A methionine set between two glutamates, where a helix gives way to a loop, is the most distinctive residue of the site considered here on the arsenate reductase ArsC from Myxococcus. The binder is a nanobody (VHH) of 117 residues.

Target sequence: MKTVIFAGEGVAGVAQLAAACFGALADPQKAQAIVAGTKAADNYHPLVAAALREMEVEKTDGKVVVLTPELAKSAAHIVTSVGSSVAKGIQGPQRVEWPPMDSPEDKKSFQEVEPIRDAIAALVSGFVEENGWGRPT

Starting nanobody: QVQLQESGGGLVQPGGSLRLSCAASGFTIDFYFMRWYRQAPGEEREFVAFILGPNGVTNYADSVKGRFTISRDNGKNTLYLQMNSLKPEDTAVYFCVASAPYEPSSWGQGTQVTVSS

Predicted complex (target, then binder):
């Protein structure tokens, strides 16, 4: 079983969305996701939670842990947005960089988060497929 | 231009089955986030199912899981929803929905499903 870190700064809403979509799309016997960032959080940001509930993919608690070198050594991949400094100096996991995305926590409504969620779901789907982590058909 | 045309709705008795189709044009469905939503009179629209990615990974609303199956035929550029064991609670207008990253979702006009004895 492989571990993937989705990493973000601040609230890490993009990483939260990505990890939730990953949990819905990936086979849990092949890979699992962890959300890491600069600050810990116990729950999803409210707009992230709303977007996940809308498609009933909110199956996890939304926990964000602090990204440390020790955590990173246990992971096969670390996923960040291009230009993010959150994983600066982290070694071990293979780096995966995704296009810059608007932060859902900066939005005012679910309708503004919906296109961000959809973009992330597509990226996660492609990432799961490229690595062979898909659920049995 | 993205166009979606639903078909296959109708009147069916409880316990019956229907198969909805959504013919897509202006894009290739296997690269899009394809979904079914439904809306009953006086209710907000609700998620039913999605299919995503080259492997066609699926997800379902809990209310339809085990009874409905979303699928697609990329050669016909058509999305399907097989609905079995239909209940009166499934009565709604069903919409086919498609989106690409950072683009507004495109919605079909909907097809009515009525489950009544």
């Amino acid at each position: 079983m492989k571990t993937v870190i989705f990493a973000g700064e601040g609230v890490a809403g993009v990483a939260q969305l990505a990890a939730a979509c990953f949990g819905a799309l990936a086979d849990p016997q092949k890979a699992q996701a962890i959300v890491a960032g600069t600050k810990a959080a116990d729950n999803y940001h409210p707009l992230v939670a709303a977007a996940l509930r809308e498609m009933e993919v909110e199956k996890t608690d939304g926990k964000v842990v602090v990204l440390t070198p020790e955590l990173a050594k246990s992971a096969a991949h670390i996923v960040t947005s291009v230009g993010s400094s959150v994983a600066k100096g982290i070694q071990g996991p293979q780096r995966v960089e995704w296009p810059p995305m608007d932060s859902p926590e900066d939005k005012k409504s679910f309708q503004e988060v919906e296109p961000i969620r959809d973009a992330i779901a597509a990226l996660v789907s492609g990432f799961v497929e490229e690595n062979g982590w898909g659920r049995p058909t | 231009q993205v166009q979606l045309q639903e078909s296959g709705g109708g009147l069916v008795q409880p316990g019956g089955s229907l198969r909805l189709s959504c013919a897509a044009s202006g894009f290739t469905i296997d690269f899009y986030f394809m979904r079914w939503y439904r809306q009953a009179p006086g209710e907000e629209r609700e998620f039913v199912a999605f299919i995503l990615g080259p492997n066609g990974v699926t997800n379902y609303a809990d209310s339809v899981k085990g009874r409905f199956t979303i699928s697609r035929d990329n050669g016909k550029n058509t999305l399907y929803l097989q609905m079995n064991s239909l209940k009166p609670e499934d009565t709604a207008v069903y919409f086919c929905v498609a989106s690409a990253p950072y683009e507004p979702s495109s919605w079909g006009q909907g097809t009515q499903v009525t489950v009544s004895s």

Residues are numbered sequentially along each chain, without an antibody numbering scheme. All structures are models, and all binding effects are predicted from them rather than measured. Each step mutates the nanobody and is compared with the template, the best design so far. The first template has no reliable pose on ArsC.

## Step 1: Position 50

The CDR2 mutation p.Phe50Leu is predicted to be harmful. It exchanges an aromatic ring for a smaller aliphatic group, but neither version docks convincingly, so contacts cannot explain the loss.

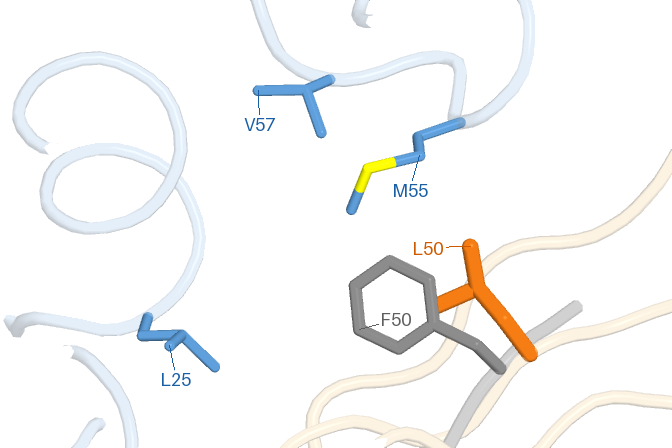
The p.Phe50Leu mutation near target Leu25, Met55 and Val57, with the old side chain gray, the new one orange and target residues blue. These views use one predicted model apiece and draw its polar contacts as dashes; a bond that most other predictions lack is treated as absent in the text.

## Step 2: Position 52

For p.Leu52Pro, also in CDR2, the prediction is harmful. Proline restricts the backbone and removes its amide hydrogen, which may suit this loop poorly, although the pose remains too uncertain to tell.

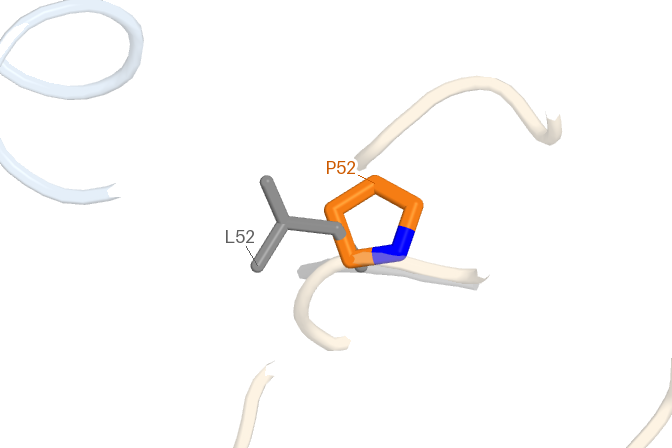
The p.Leu52Pro mutation, with the old binder laid onto the new pose and no target residue close enough to draw.

## Step 3: Position 59

Replacing a neutral CDR2 amide with a long, positive side chain, p.Asn59Lys, is predicted to be harmful. No dependable pose emerges, and the starting design remains the template.

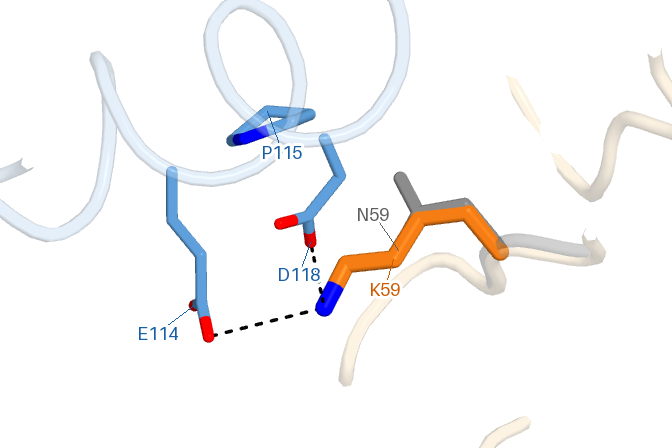
The p.Asn59Lys mutation near target Glu114, Pro115 and Asp118, with the old binder laid onto the new pose.

## Step 4: Position 101

In CDR3, p.Pro101Val is expected to be harmful. Valine keeps the position nonpolar while loosening the backbone, but without a settled pose the cause stays open.

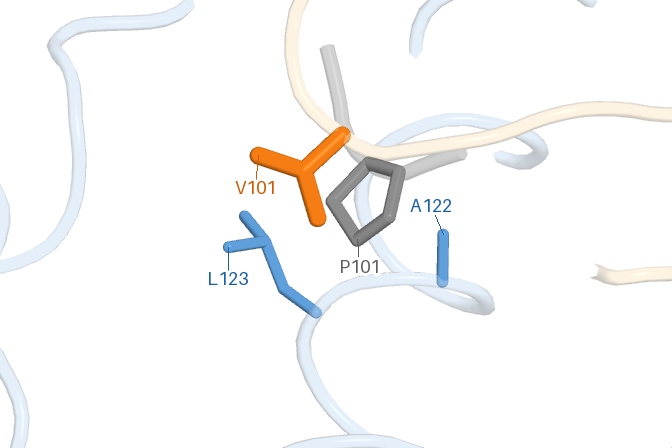
The p.Pro101Val mutation near target Ala122 and Leu123, with the old binder laid onto the new pose.

## Step 5: Position 52

The mutation p.Leu52Ile is predicted to be helpful. A credible pose now appears, with Ile52 resting against Ala121 and Ser125 on a target helix. Isoleucine is the same size as leucine but branches nearer the backbone, a shape that may fit better against these small residues. This design becomes the template.

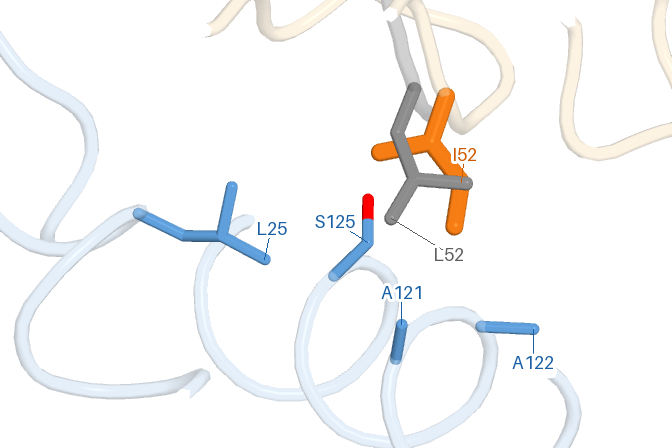
The p.Leu52Ile mutation beside target Leu25, Ala121, Ala122 and Ser125.

## Step 6: Position 59

A strongly harmful effect is predicted for p.Asn59Gly. The asparagine only grazes target Met55, Glu56 and Val57, yet with glycine the pose becomes unreliable. Such light contact hardly explains the loss, and added backbone flexibility may contribute.

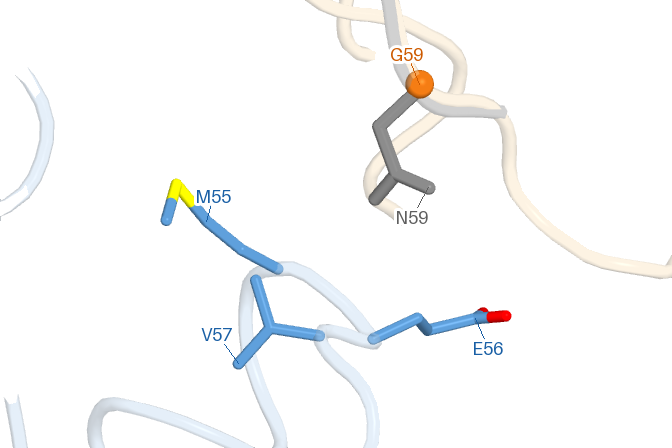
The p.Asn59Gly mutation near target Met55, Glu56 and Val57, with the variant laid onto the earlier design's pose.

## Step 7: Position 55

In CDR2, p.Asn55Tyr is predicted to be very harmful. The nanobody's Asn55 forms a hydrogen bond with target Glu129, whereas the tyrosine variant has no trustworthy pose. A bulky ring probably cannot place its polar group where the short amide does.

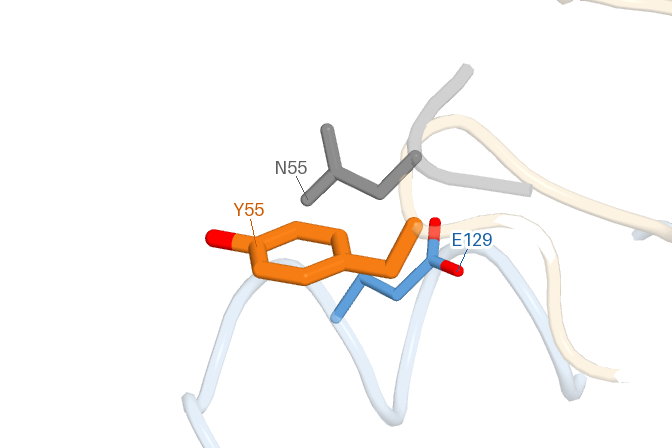
The p.Asn55Tyr mutation beside target Glu129.

## Step 8: Position 35

The conservative CDR1 mutation p.Arg35Lys is predicted to be helpful. Both residues form a salt bridge with target Asp118 while lying close to the like charge of Arg117. Lysine's smaller charged group may fit this mixed environment better, though these contacts do not distinguish the two. Elsewhere, nanobody Asn55 gains packing against target Thr137. Lys35 joins Ile52 in the template.

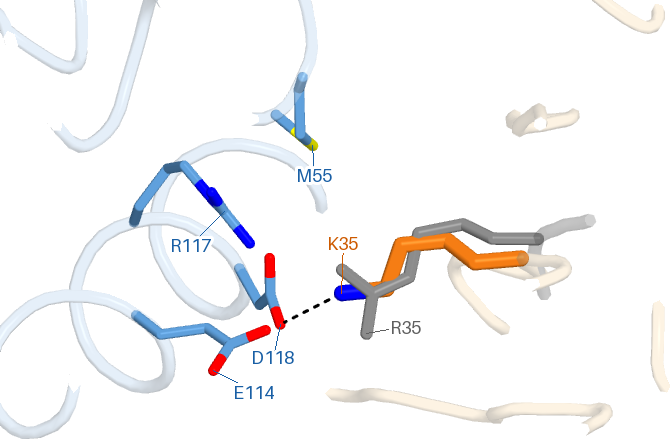
The p.Arg35Lys mutation among target Met55, Glu114, Arg117 and Asp118.

## Step 9: Position 53

With p.Gly53Asn in CDR2, the predicted effect is severely harmful. Gly53 just brushes target Ser125, and the asparagine variant no longer docks reliably. There may be no room for a side chain, or the loop may need a backbone conformation that favors glycine.

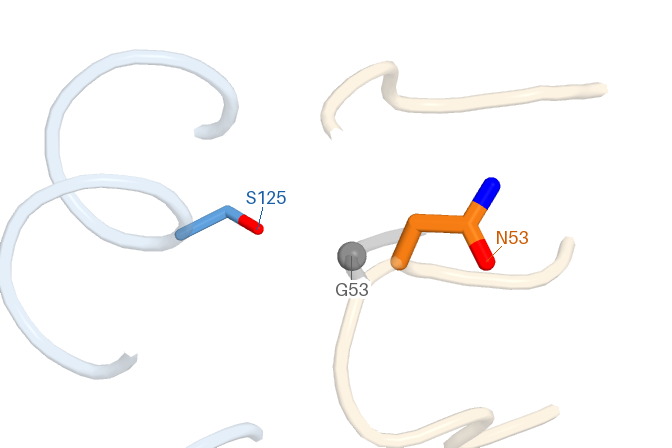
The p.Gly53Asn mutation beside target Ser125.

## Step 10: Position 52

The mutation p.Ile52Phe is predicted to be highly harmful. Ile52 in this template nestles against target Leu25, Ala121 and Ser125, but phenylalanine leaves the pose uncertain. Taken with leucine and proline, this suggests that shape matters here more than hydrophobicity alone.

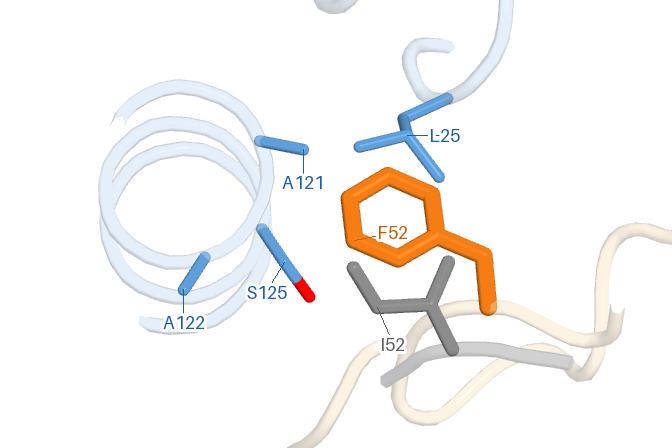
The p.Ile52Phe mutation beside target Leu25, Ala121, Ala122 and Ser125.

## Step 11: Position 31

In CDR1, p.Phe31Lys is predicted to be very helpful. The phenylalanine has no lasting contact with ArsC, while lysine lightly touches target Glu129. Trading an unused hydrophobic ring for a positive charge near an acid is plausibly favorable, although so faint a contact does not fully explain the gain. Lys31 is carried into the template.

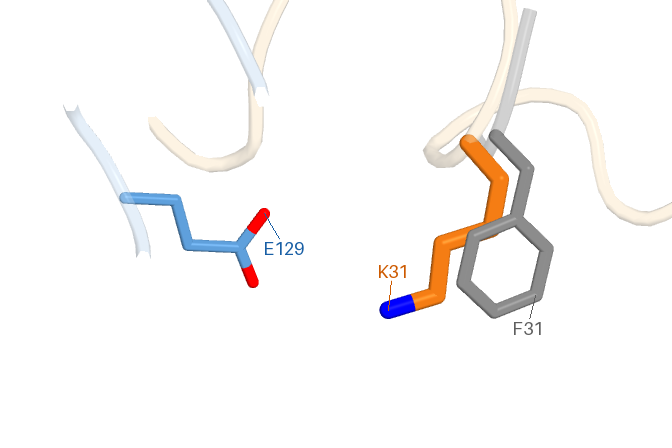
The p.Phe31Lys mutation near target Glu129.

## Step 12: Position 99

The CDR3 mutation p.Ser99Asn is predicted to be very harmful. Serine skims target Asp118 and Ala122, and asparagine reaches only Asp118. Nanobody Asp62 gains a backbone hydrogen bond to target Glu56, but Phe47 stops packing against target Glu54, Pro101 leaves target Leu123, and Tyr102 loses its hydrogen bond to the backbone of target Pro99. The larger side chain seems to unseat CDR3.

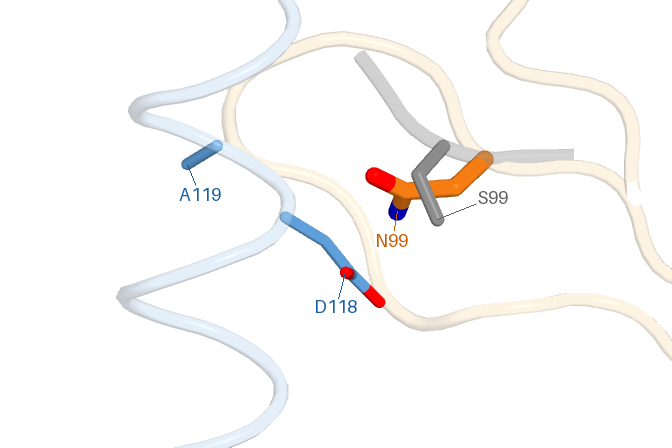
The p.Ser99Asn mutation beside target Asp118 and Ala119.

## Step 13: Position 59

For p.Asn59Arg, the prediction is strongly harmful. By now Asn59 forms hydrogen bonds with the backbone of target Met55 and Glu56. Arginine gives these up for packing and a salt bridge with Glu56. Since lysine and glycine also fare worse, a short amide able to meet the backbone appears more valuable than charge complementarity.

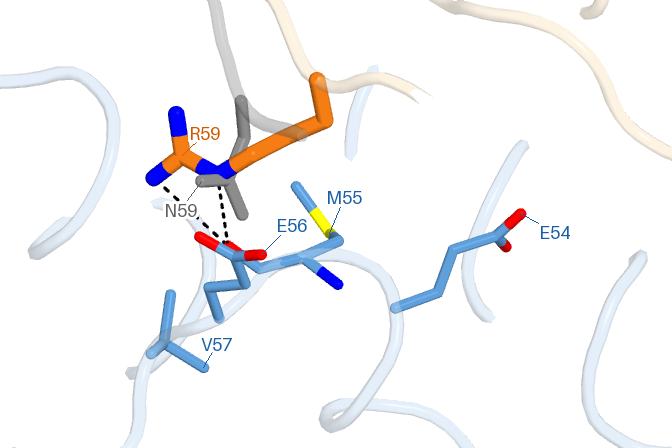
The p.Asn59Arg mutation beside target Glu54, Met55, Glu56 and Val57.

## Step 14: Position 33

A harmful effect is predicted for p.Phe33Met in CDR1. The ring spans target Met55, Asp118 and Ala121, whereas methionine keeps only Met55, probably because a thin chain covers less surface. Nanobody Asn55 and Tyr102 lose their hydrogen bonds to the target backbone, and Pro101 shifts from target Leu123 to Ala119. New hydrogen bonds from Asp62 to target Glu56 and from Ser99 to target Asp118 do not compensate.

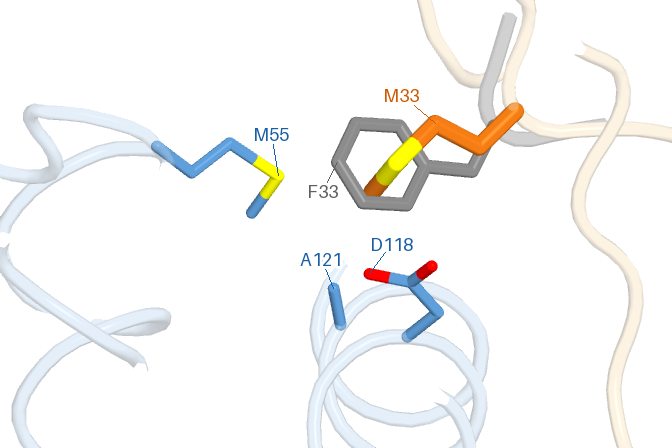
The p.Phe33Met mutation among target Met55, Asp118 and Ala121.

## Step 15: Position 55

The mutation p.Asn55Leu is expected to be very harmful. Asn55 here makes a hydrogen bond to the backbone of target Arg135 and leans on Thr137. Leucine, similar in size but nonpolar, lies against Gly134 instead, while nanobody Asp62 gains a backbone hydrogen bond to target Glu56. Together with tyrosine, this points to a need for a compact polar side chain.

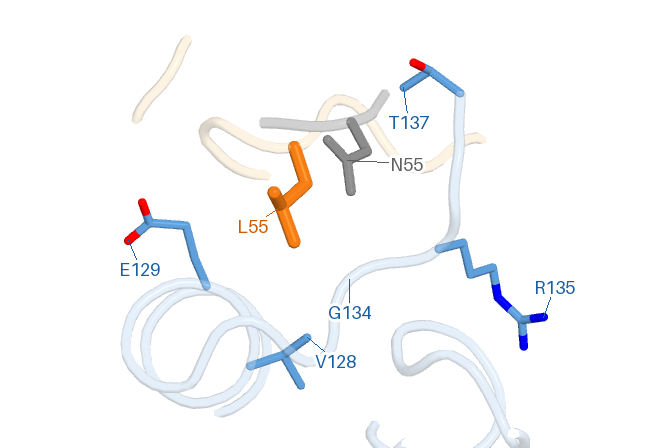
The p.Asn55Leu mutation near target Val128, Glu129, Gly134, Arg135 and Thr137.

## Step 16: Position 57

Enlarging a CDR2 side chain through p.Val57Phe is predicted to be harmful. Valine packs against target Leu25, and phenylalanine adds Ala24. Nanobody Lys31 and Lys65 gain salt bridges to target Glu129 and Glu56 respectively, and Asn59 gains a hydrogen bond to the backbone of target Glu54. In the framework, however, Tyr37 loses its hold on target Glu54, and Phe47 parts from target Met55. The ring may tilt the nanobody away from these more useful contacts.

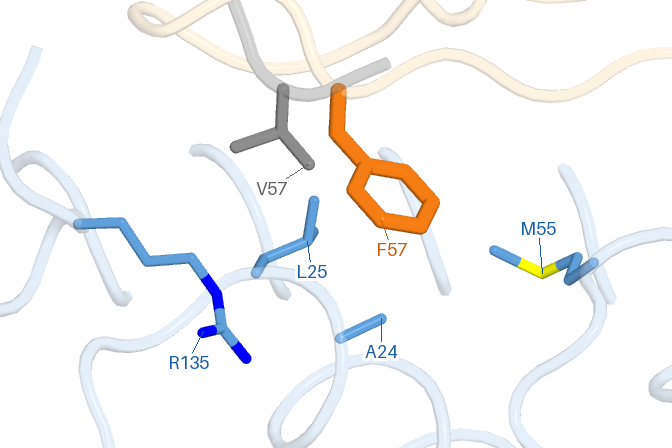
The p.Val57Phe mutation among target Ala24, Leu25, Met55 and Arg135.

## Step 17: Position 100

In CDR3, p.Ala100Gly is predicted to be harmful. Either residue makes only glancing contact with target Ala119 and Ala122. Although Lys31 gains a salt bridge to target Glu129, Tyr102 loses its hydrogen bond to the backbone of target Pro99 and its packing on target Met101. Alanine may serve mainly to steady the loop.

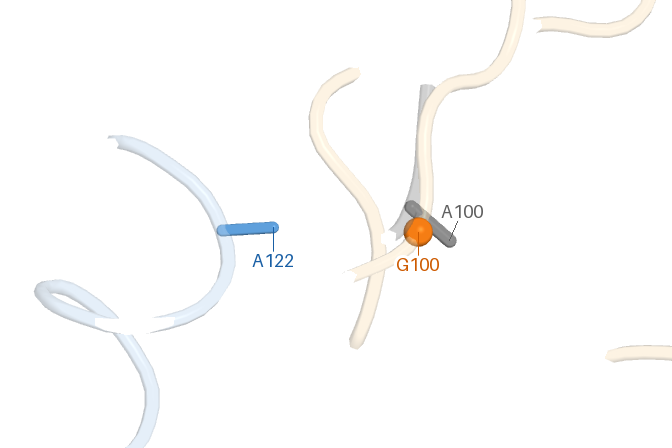
The p.Ala100Gly mutation beside target Ala122.

## Step 18: Position 31

The prediction for p.Lys31His is harmful. Lysine's light touch on target Glu129 disappears, and histidine, like the original phenylalanine, finds no stable partner. Being shorter and mostly uncharged at neutral pH, it is probably less suited to approaching the acid.

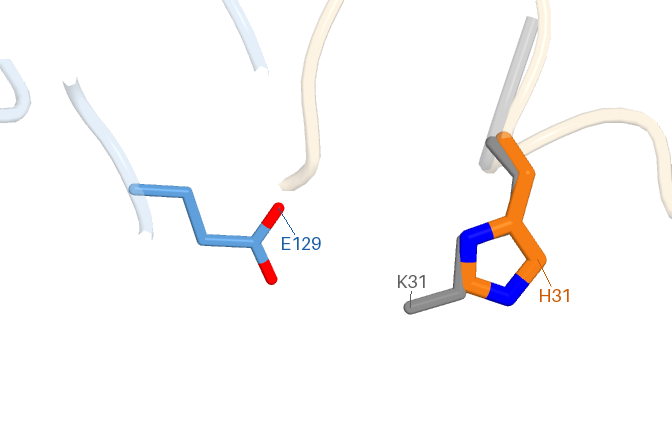
The p.Lys31His mutation near target Glu129.

## The resulting design

The best design is that of step 11, carrying p.Phe31Lys + p.Arg35Lys + p.Leu52Ile. It is predicted to bind far better than the starting nanobody, with moderate confidence in the modelled interface.

Final nanobody: QVQLQESGGGLVQPGGSLRLSCAASGFTIDKYFMKWYRQAPGEEREFVAFIIGPNGVTNYADSVKGRFTISRDNGKNTLYLQMNSLKPEDTAVYFCVASAPYEPSSWGQGTQVTVSS

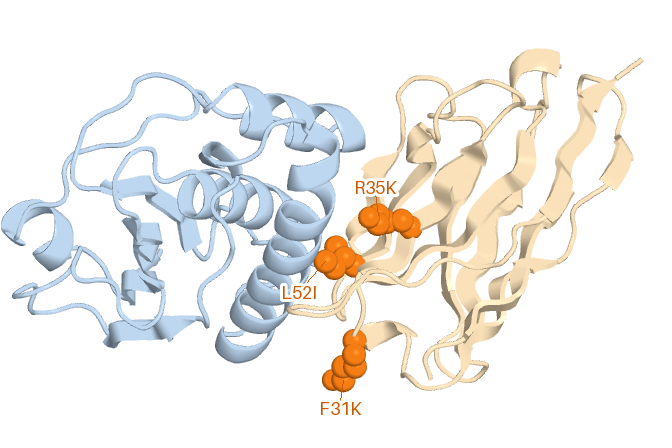
The final complex, with the target pale blue, the binder pale orange and side chains that differ from the start as orange spheres.

## What ArsC asks of a binder

The predictions favor an aromatic cluster around target Met55, supplied by nanobody Phe33, Phe47 and Phe50, with Tyr37 hydrogen bonding to target Glu54. Beside it, target Leu25, Ala121 and Ser125 are best met by compact, beta-branched side chains, Ile52 and Val57. In CDR3, Pro101 and Tyr102 cover target Leu123, and Tyr102 also reaches target Pro99 and Met101.

The favored polar residues are asparagines at binder positions 55 and 59, which bond to the target backbone, and lysines at 35 and 31, which face target Asp118 and Glu129 respectively.

The models argue against aromatic rings at binder positions 31, 52, 55 and 57, against enlarging Gly53 or Ser99, and against glycine at 59 or 100. They also caution against gaining a salt bridge at the expense of backbone hydrogen bonds or framework packing.